The binder covers a largely helical patch of the target, where exposed hydrophobic side chains lie among histidines and charged residues. That target is the retrovirus-related Pol polyprotein from transposon TNT 1-94 of flowering plants, or possibly just one domain of it.

Target sequence: MLINIPVLNDTNFKKWKEHVIIVLRCMDLDYALRDDRPVDLTSVSTTKQRVAMEKWEQSNRMSLMIMKHSIPEAIRGAIPEETRAKTFLDQIAN

The starting design is a 79-residue minibinder: MSESVDEDAYELLIRLLDRLEEYMEENGYDEKEIEQVRTAKELVEKADNVDDAVDAIRKNLSREILTLFASLFFIYLSQ

This is the structural model for those sequences.
Amino acid sequence: MLINIPVLNDTNFKKWKEHVIIVLRCMDLDYALRDDRPVDLTSVSTTKQRVAMEKWEQSNRMSLMIMKHSIPEAIRGAIPEETRAKTFLDQIAN
Amino acid sequence: MSESVDEDAYELLIRLLDRLEEYMEENGYDEKEIEQVRTAKELVEKADNVDDAVDAIRKNLSREILTLFASLFFIYLSQ
Repeated sequence: MLINIPVLNDTNFKKWKEHVIIVLRCMDLDYALRDDRPVDLTSVSTTKQRVAMEKWEQSNRMSLMIMKHSIPEAIRGAIPEETRAKTFLDQIAN
Repeated sequence: MSESVDEDAYELLIRLLDRLEEYMEENGYDEKEIEQVRTAKELVEKADNVDDAVDAIRKNLSREILTLFASLFFIYLSQ
């Protein structure tokens, strides 16, 4: 099924950023966009801490993949490579 | 300024929910599943702000339907 919506371009970067953030919030994947990585797990970390890290890492990996695939190929090479979703999002001006 | 951005986001959510409902009807999803989407659409249409609209979608769509919702968004972005 195809959605008839305009292709992302330079003038649409502000809309792109807002739209991506909204959808990521709906999916509960915006954790890594709001917060820095939790402190590293240790042998004494609680179940709560382990779940938080797992959720953060999922949020970071999935949101970064979505954002990278959402940028038109023609301009994707101009954006510095990044492993943190929050940093990647900050480098796209808005 | 932020009001016009909110309206664009609001329209995106409604359009994605419309497409989601249409897709599910065309692909023979159960009426209970489709009703989740219709309920979310009604709540989004009544929402006073984008935050409430986001909450309506998150709380009313099952994880399976949310995954489908996100897949439609990804298709939208890749065109």

Every structure and binding effect here is a model's prediction, presumably a sensible estimate, but never a measurement.

At the start, the binder's helix 1 lies along target E18, H19 and I22, and its D8 forms a salt bridge with target K15. Helix 3 meets target I22, R25 and C26, with a salt bridge from binder D51 to R25. Helix 4 covers target H19, V20, V23, C26, M27, H69 and S70. Each round applies two edits to the reference, meaning the best design so far. Edits always refer to the binder.

Problem: In round 1, what do F69L and Y76H, both in helix 4, do to the starting design?

Solution: Predicted binding is about the same. Binder F69 rests against target C26, and the smaller leucine loses that hold. Y76 only grazes target H19, and histidine finds no lasting partner. Meanwhile binder R63 gains a hydrogen bond to the backbone of target M27, which may offset the loss. The starting design remains the reference.

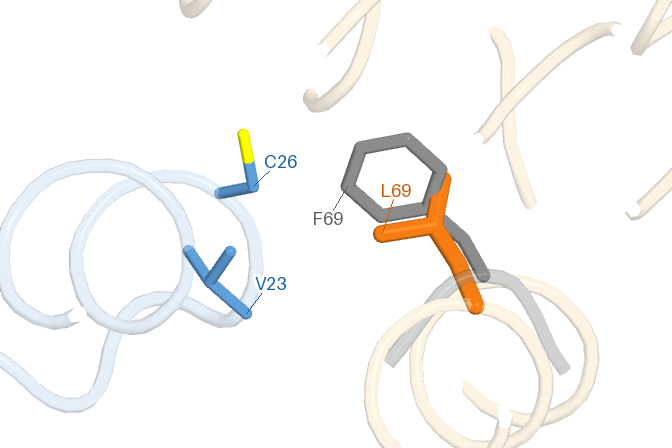
F69L near target V23 and C26, with the old side chain in gray, the new one in orange and target residues in blue. Dashes in these pictures mark polar contacts in a single prediction; only those that persist from model to model count as bonds in the text.

Problem: Round 2 brings D8A and L16R to helix 1. How does the design respond?

Solution: The pair is predicted to impair binding. The variant has no reliable placement on the target, so only the old contacts can guide us. Alanine cannot keep D8's salt bridge to target K15, and arginine puts a charge where L16 brushes the hydrophobic target V23. Either could be costly, and neither is kept.

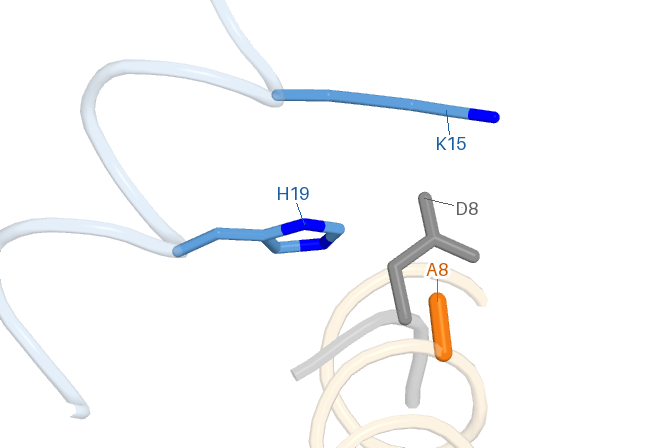
D8A with target K15 and H19, the variant laid onto the earlier design's pose.

Problem: What happens in round 3, with D8S and R19H?

Solution: Binding is expected to change little, and the reference stays. Serine gives up the salt bridge to target K15 but forms a hydrogen bond with target H19. Binder position 19 has no persistent target contact as either arginine or histidine. The salt bridge thus appears dispensable, at least when another polar contact takes its place.

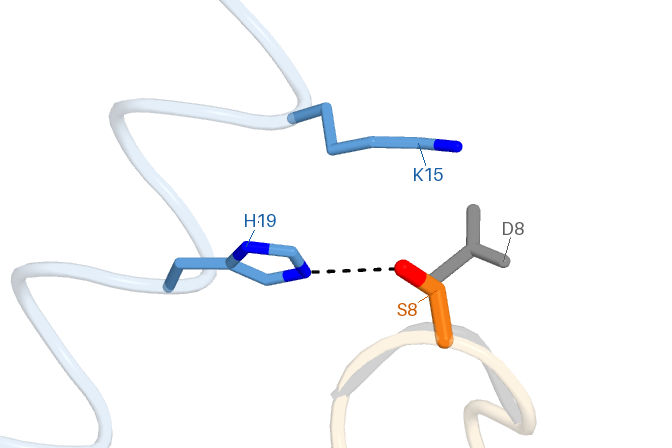
D8S beside target K15 and H19.

Problem: Round 4 adds one aromatic ring and removes another, with L12F and F74I. What follows?

Solution: Together they are predicted to improve binding. Binder L12 lies against target H19, whereas phenylalanine reaches both H19 and V23, its broad ring plausibly covering more of this surface. Isoleucine at 74 keeps the contact with target H69. Elsewhere, binder F69 picks up target V23 and binder F73 picks up target S70, while binder L77 loses its grip on S70. The edits share the credit, and both enter the new reference.

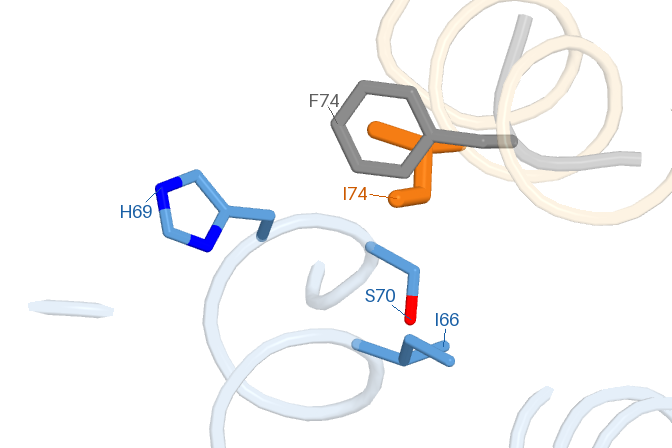
F74I next to target I66, H69 and S70.

Problem: How do the neighboring edits F12I and L13Y fare in round 5?

Solution: They are predicted to impair binding severely, and both are dropped. No trustworthy bound arrangement emerges. In the reference, binder F12 spans target H19 and V23, and binder L13 sits against target I22. Isoleucine may lack the ring's reach, while tyrosine may be too bulky for leucine's place, but this round cannot separate the two.

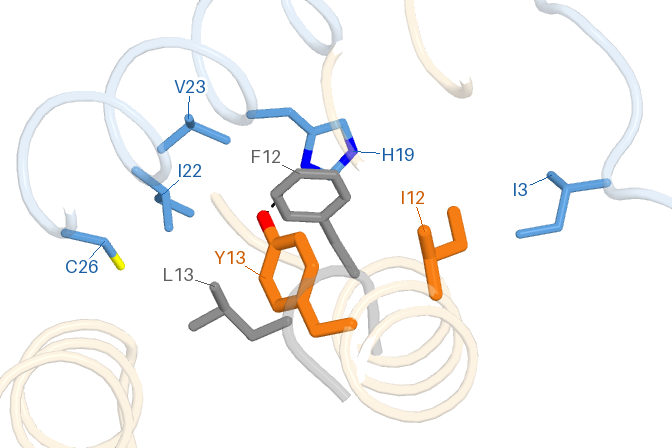
L13Y and F12I with target I3, H19, I22, V23 and C26.

Problem: Round 6 lengthens two side chains through V50L and T67M. What is the effect?

Solution: Predicted binding holds steady. In the current reference, binder V50 only skims target R25, and leucine does the same. T67 lightly touches target M27, while the longer methionine settles against target M62. That new hydrophobic contact brings no clear benefit, so the reference is unchanged.

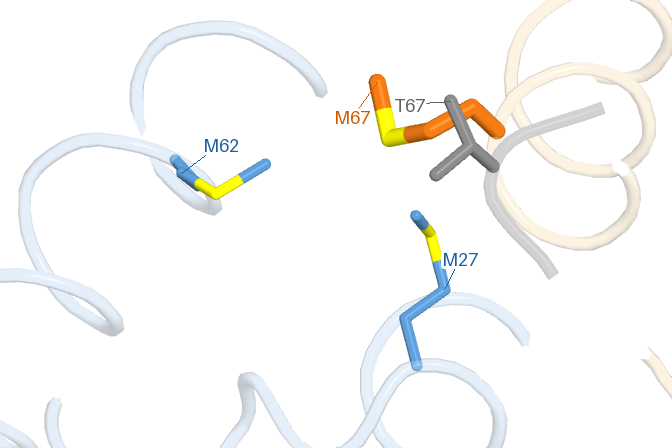
T67M near target M27 and M62.

Problem: What comes of F12V and L77D in round 7?

Solution: This combination is predicted to impair binding. Valine at 12 still meets target H19 but no longer reaches V23, giving up the extra coverage of phenylalanine. Binder L77 has only glancing contact with target W16 and S70, and aspartate has no stable contact at all. Lost packing is a likely cause, though a charge with no target partner could contribute. Neither edit is carried forward.

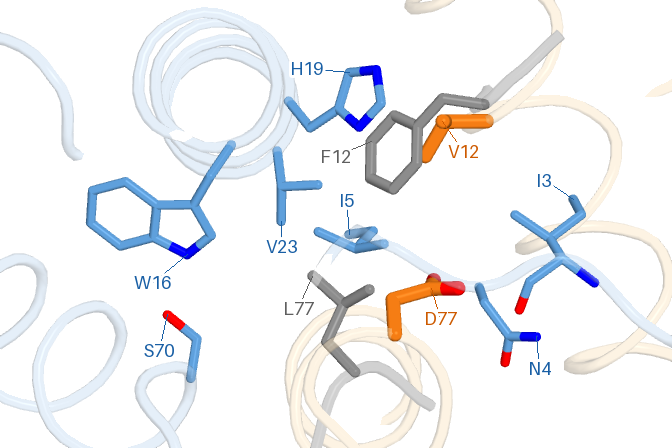
F12V and L77D with target I3, N4, I5, W16, H19, V23 and S70.

Problem: Round 8 trades alanine and leucine in opposite directions, with A9L and L77A. How does that play out?

Solution: The swap is predicted to improve binding greatly. Binder A9 hardly reaches target I22 in the reference, but leucine packs against both I22 and E18. At 77, alanine sits against target S70, which leucine only brushed. Other binder residues also gain partners: V54 meets target I22, L66 meets target M27 and I74 meets target S70.

One reading is that leucine fills a gap under helix 1 while alanine lets helix 4 settle closer. Their separate contributions are unknown, and both join the reference.

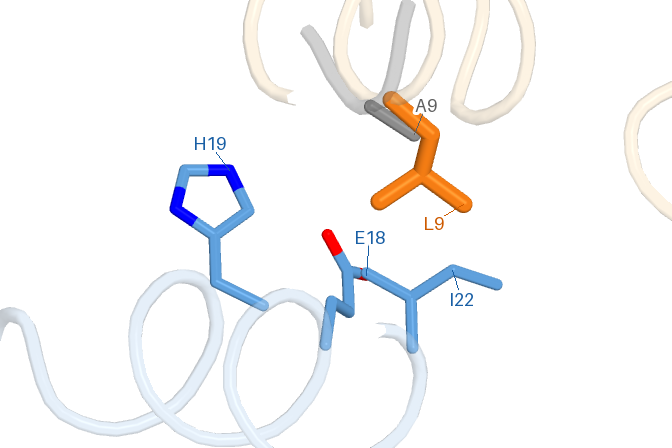
A9L alongside target E18, H19 and I22.

Problem: Where do V5L and A77E take the design in round 9?

Solution: They are predicted to impair binding, so the reference stands. Both new side chains actually touch more of the target: leucine at 5 rests on target E18, which valine only grazed, and glutamate at 77 reaches target W16 as well as S70. However, binder I74 loses target S70, and binder R58 loses a contact with target D28. The longer, charged residue at 77 may disturb the seating of helix 4.

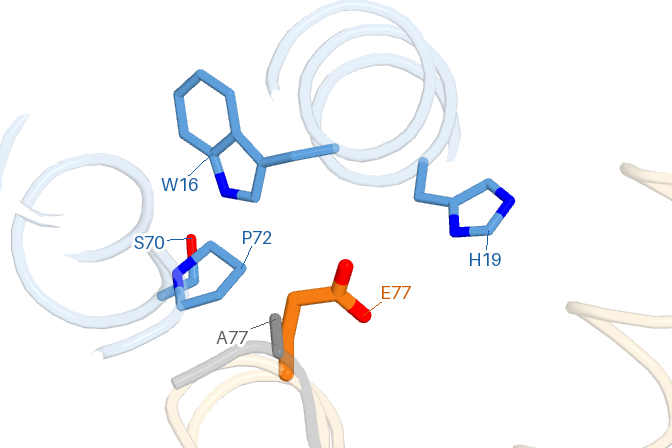
A77E among target W16, H19, S70 and P72.

Problem: Round 10 changes two alanines in helix 4, with A70G and A77Q. What is the result?

Solution: Impaired binding is the prediction, and both edits are set aside. Binder A70 lies against target M27, whereas glycine makes only faint contact with M27 and V23, and also tends to destabilize helices. Glutamine at 77 keeps target S70, but binder I74 and S78 stop packing there, and binder L66 loses target M27. Since I74 also lost S70 with glutamate at 77, side-chain length may matter as well as charge.

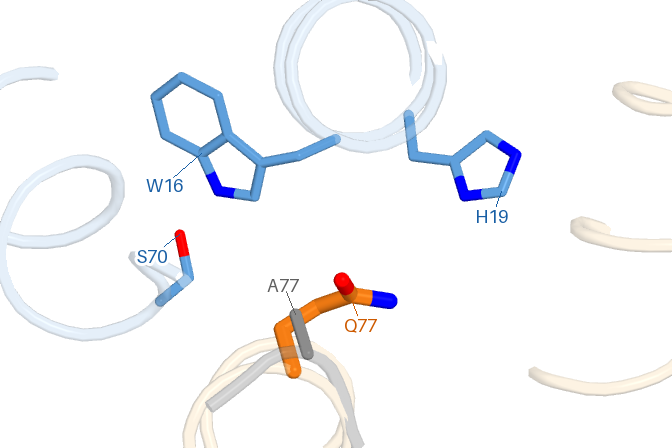
A77Q with target W16, H19 and S70.

Problem: In round 11, two valines become polar through V5K and V54Q. What does that do?

Solution: The computed effect on binding is negligible. Lysine at 5 lies along target E18, though without a salt bridge. Glutamine at 54 retains valine's contacts with target I22 and R25 but lets go of C26, which binder R58 picks up. Binder L9 also loses target I22. Gains and losses seem to balance, and the reference stays as it is.

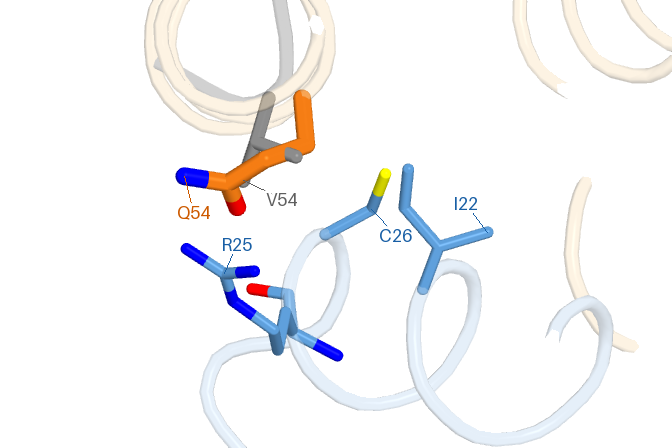
V54Q beside target I22, R25 and C26.

Problem: What do D8E and F12L mean for the design in round 12?

Solution: The two are predicted to impair binding and are not kept. Glutamate at 8 preserves the salt bridge to target K15 and remains near the like charge of target E18, but lacks the hydrogen bond that D8 makes to target H19 in this reference. Leucine at 12 holds H19 and loses target V23, as valine did. Binder L9 gains H19, while binder F73 and I74 both lose target S70. This is consistent with a useful role for the ring at 12, although D8E may share the blame.

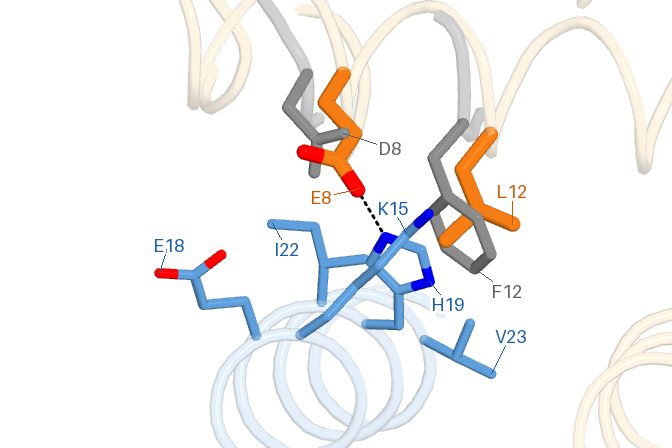
D8E and F12L with target K15, E18, H19, I22 and V23.

Problem: How does round 13 turn out, with Y23K in helix 1 and S78N in helix 4?

Solution: The model predicts that these edits impair binding. Binder position 23 has no steady target contact before or after. Binder S78 nestles against target S70, and their backbones share a hydrogen bond; asparagine instead bonds to the backbone of target H69. Binder I74 loses target S70, and binder R58 loses target D28. The small serine probably suits this close approach, though Y23K could affect the binder's own fold. The reference is retained.

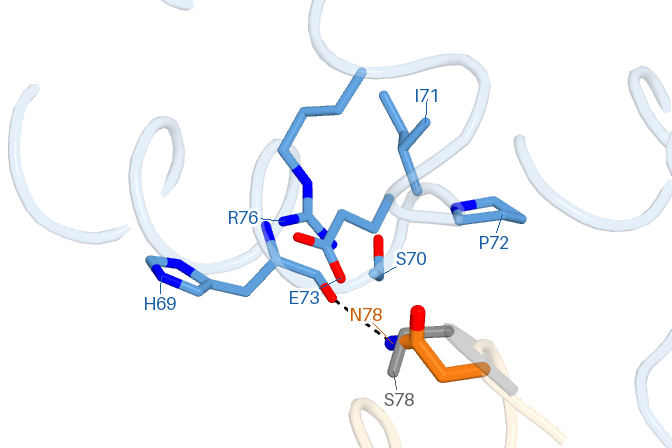
S78N near target H69, S70, I71, P72, E73 and R76.

Problem: Round 14 introduces I57S and F73P. What becomes of the interface?

Solution: Binding is predicted to be heavily impaired, ruling out the pair. The model cannot place this variant with confidence. In the reference, binder I57 covers target C26, and binder F73 spreads across target H19, V20, V23 and S70. Serine and proline both remove hydrophobic bulk, and proline can also kink a helix, so the design probably loses packing and shape together.

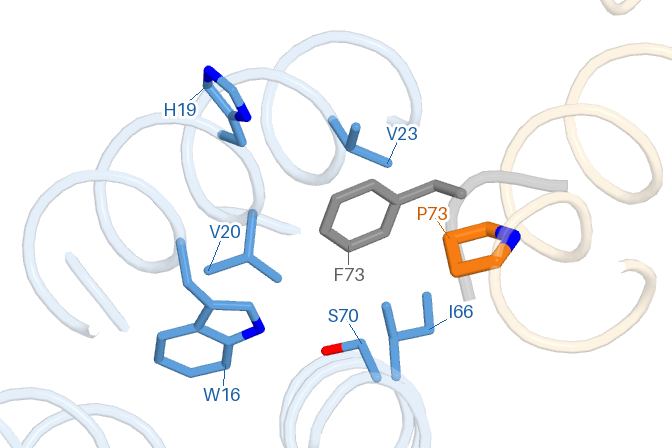
F73P with target W16, H19, V20, V23, I66 and S70, the variant laid onto the earlier design's pose.

Problem: Round 15 makes two positions more hydrophobic, with D8V and A70F. What is the outcome?

Solution: A large impairment of binding is predicted, and the reference holds. Again the bound position is uncertain. Valine cannot reproduce D8's salt bridge to target K15 or its hydrogen bond to target H19. Binder A70 already touches target M27 with just a methyl group, so a phenyl ring may find no room. Both explanations are inferred from the reference alone.

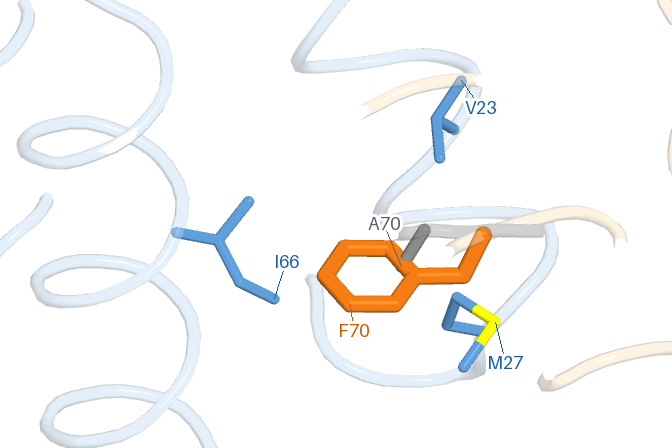
A70F near target V23, M27 and I66.

Problem: In round 16, F12M and I74L each exchange one hydrophobic residue for another. How does the design do?

Solution: These edits are predicted to impair binding sharply, and both are discarded. Methionine at 12 keeps target H19 and V23, and leucine at 74 keeps target I66, H69 and S70. Binder D8 loses its hydrogen bond to target H19 but also moves away from the like charge of target E18. Binder S78 stops packing on target S70, and binder L9 gains H19. These modest shifts do not explain so large a drop.

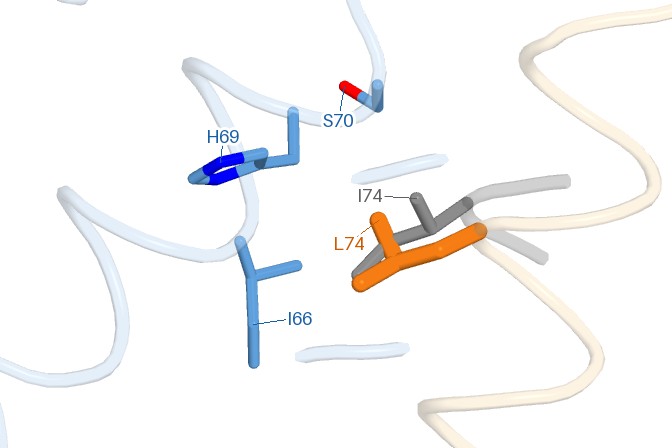
I74L against target I66, H69 and S70.

Problem: Round 17 combines L13Y with A77E. What do they do together?

Solution: They are predicted to impair binding substantially. Tyrosine at 13 keeps leucine's contact with target I22, adds H19 and V23, and hydrogen bonds to the H19 backbone. Glutamate at 77 keeps target S70, adds W16 and also bonds to H19. Yet binder F12 loses target V23, and binder D8 loses its bond to H19 while drawing away from target E18. The larger newcomers may displace better-fitting contacts, and neither is kept.

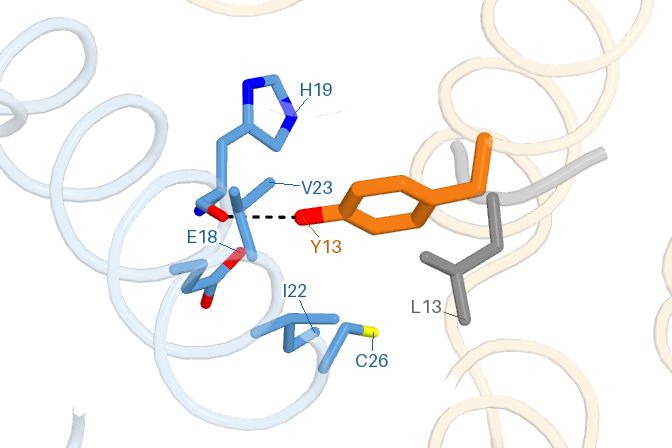
L13Y with target E18, H19, I22, V23 and C26.

The best design overall is the one from round 8. It carries A9L, L12F, F74I and L77A, has a confidently modelled interface, and is predicted to bind far better than the start.

Final sequence: MSESVDEDLYEFLIRLLDRLEEYMEENGYDEKEIEQVRTAKELVEKADNVDDAVDAIRKNLSREILTLFASLFIIYASQ

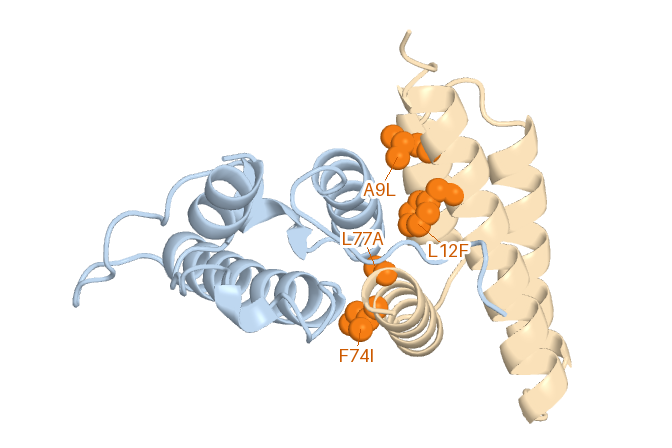
The whole final complex, with the target in pale blue, the binder in pale orange and side chains that differ from the start as orange spheres.

The predictions favor a binder that closely covers the target's hydrophobic strip of V20, I22, V23, C26 and M27. In helix 1, that means leucines at 9 and 13 against target I22, and phenylalanine at 12 across target H19 and V23. Binder V54 and I57 continue the cover over target C26, although glutamine is tolerated at 54. In helix 4, F73 provides a broad aromatic contact, L66 meets target M27, and isoleucine at 74 fits against target I66, H69 and S70.

Small residues are favored where helix 4 comes closest: alanine at 70 against target M27, and alanine at 77 and serine at 78 against target S70. At the edges, the favored design pairs binder D51 and R58 with target R25, and keeps a short polar residue at 8 near target K15 and H19.

Because every edit came with a partner, the cautions are provisional. The predictions argue against replacing the ring at 12, tyrosine at 13, glycine or a bulky ring at 70, proline at 73, and long polar or acidic residues at 77. On this surface they favor side chains that fit together, and extra contacts alone do not reliably improve predicted binding.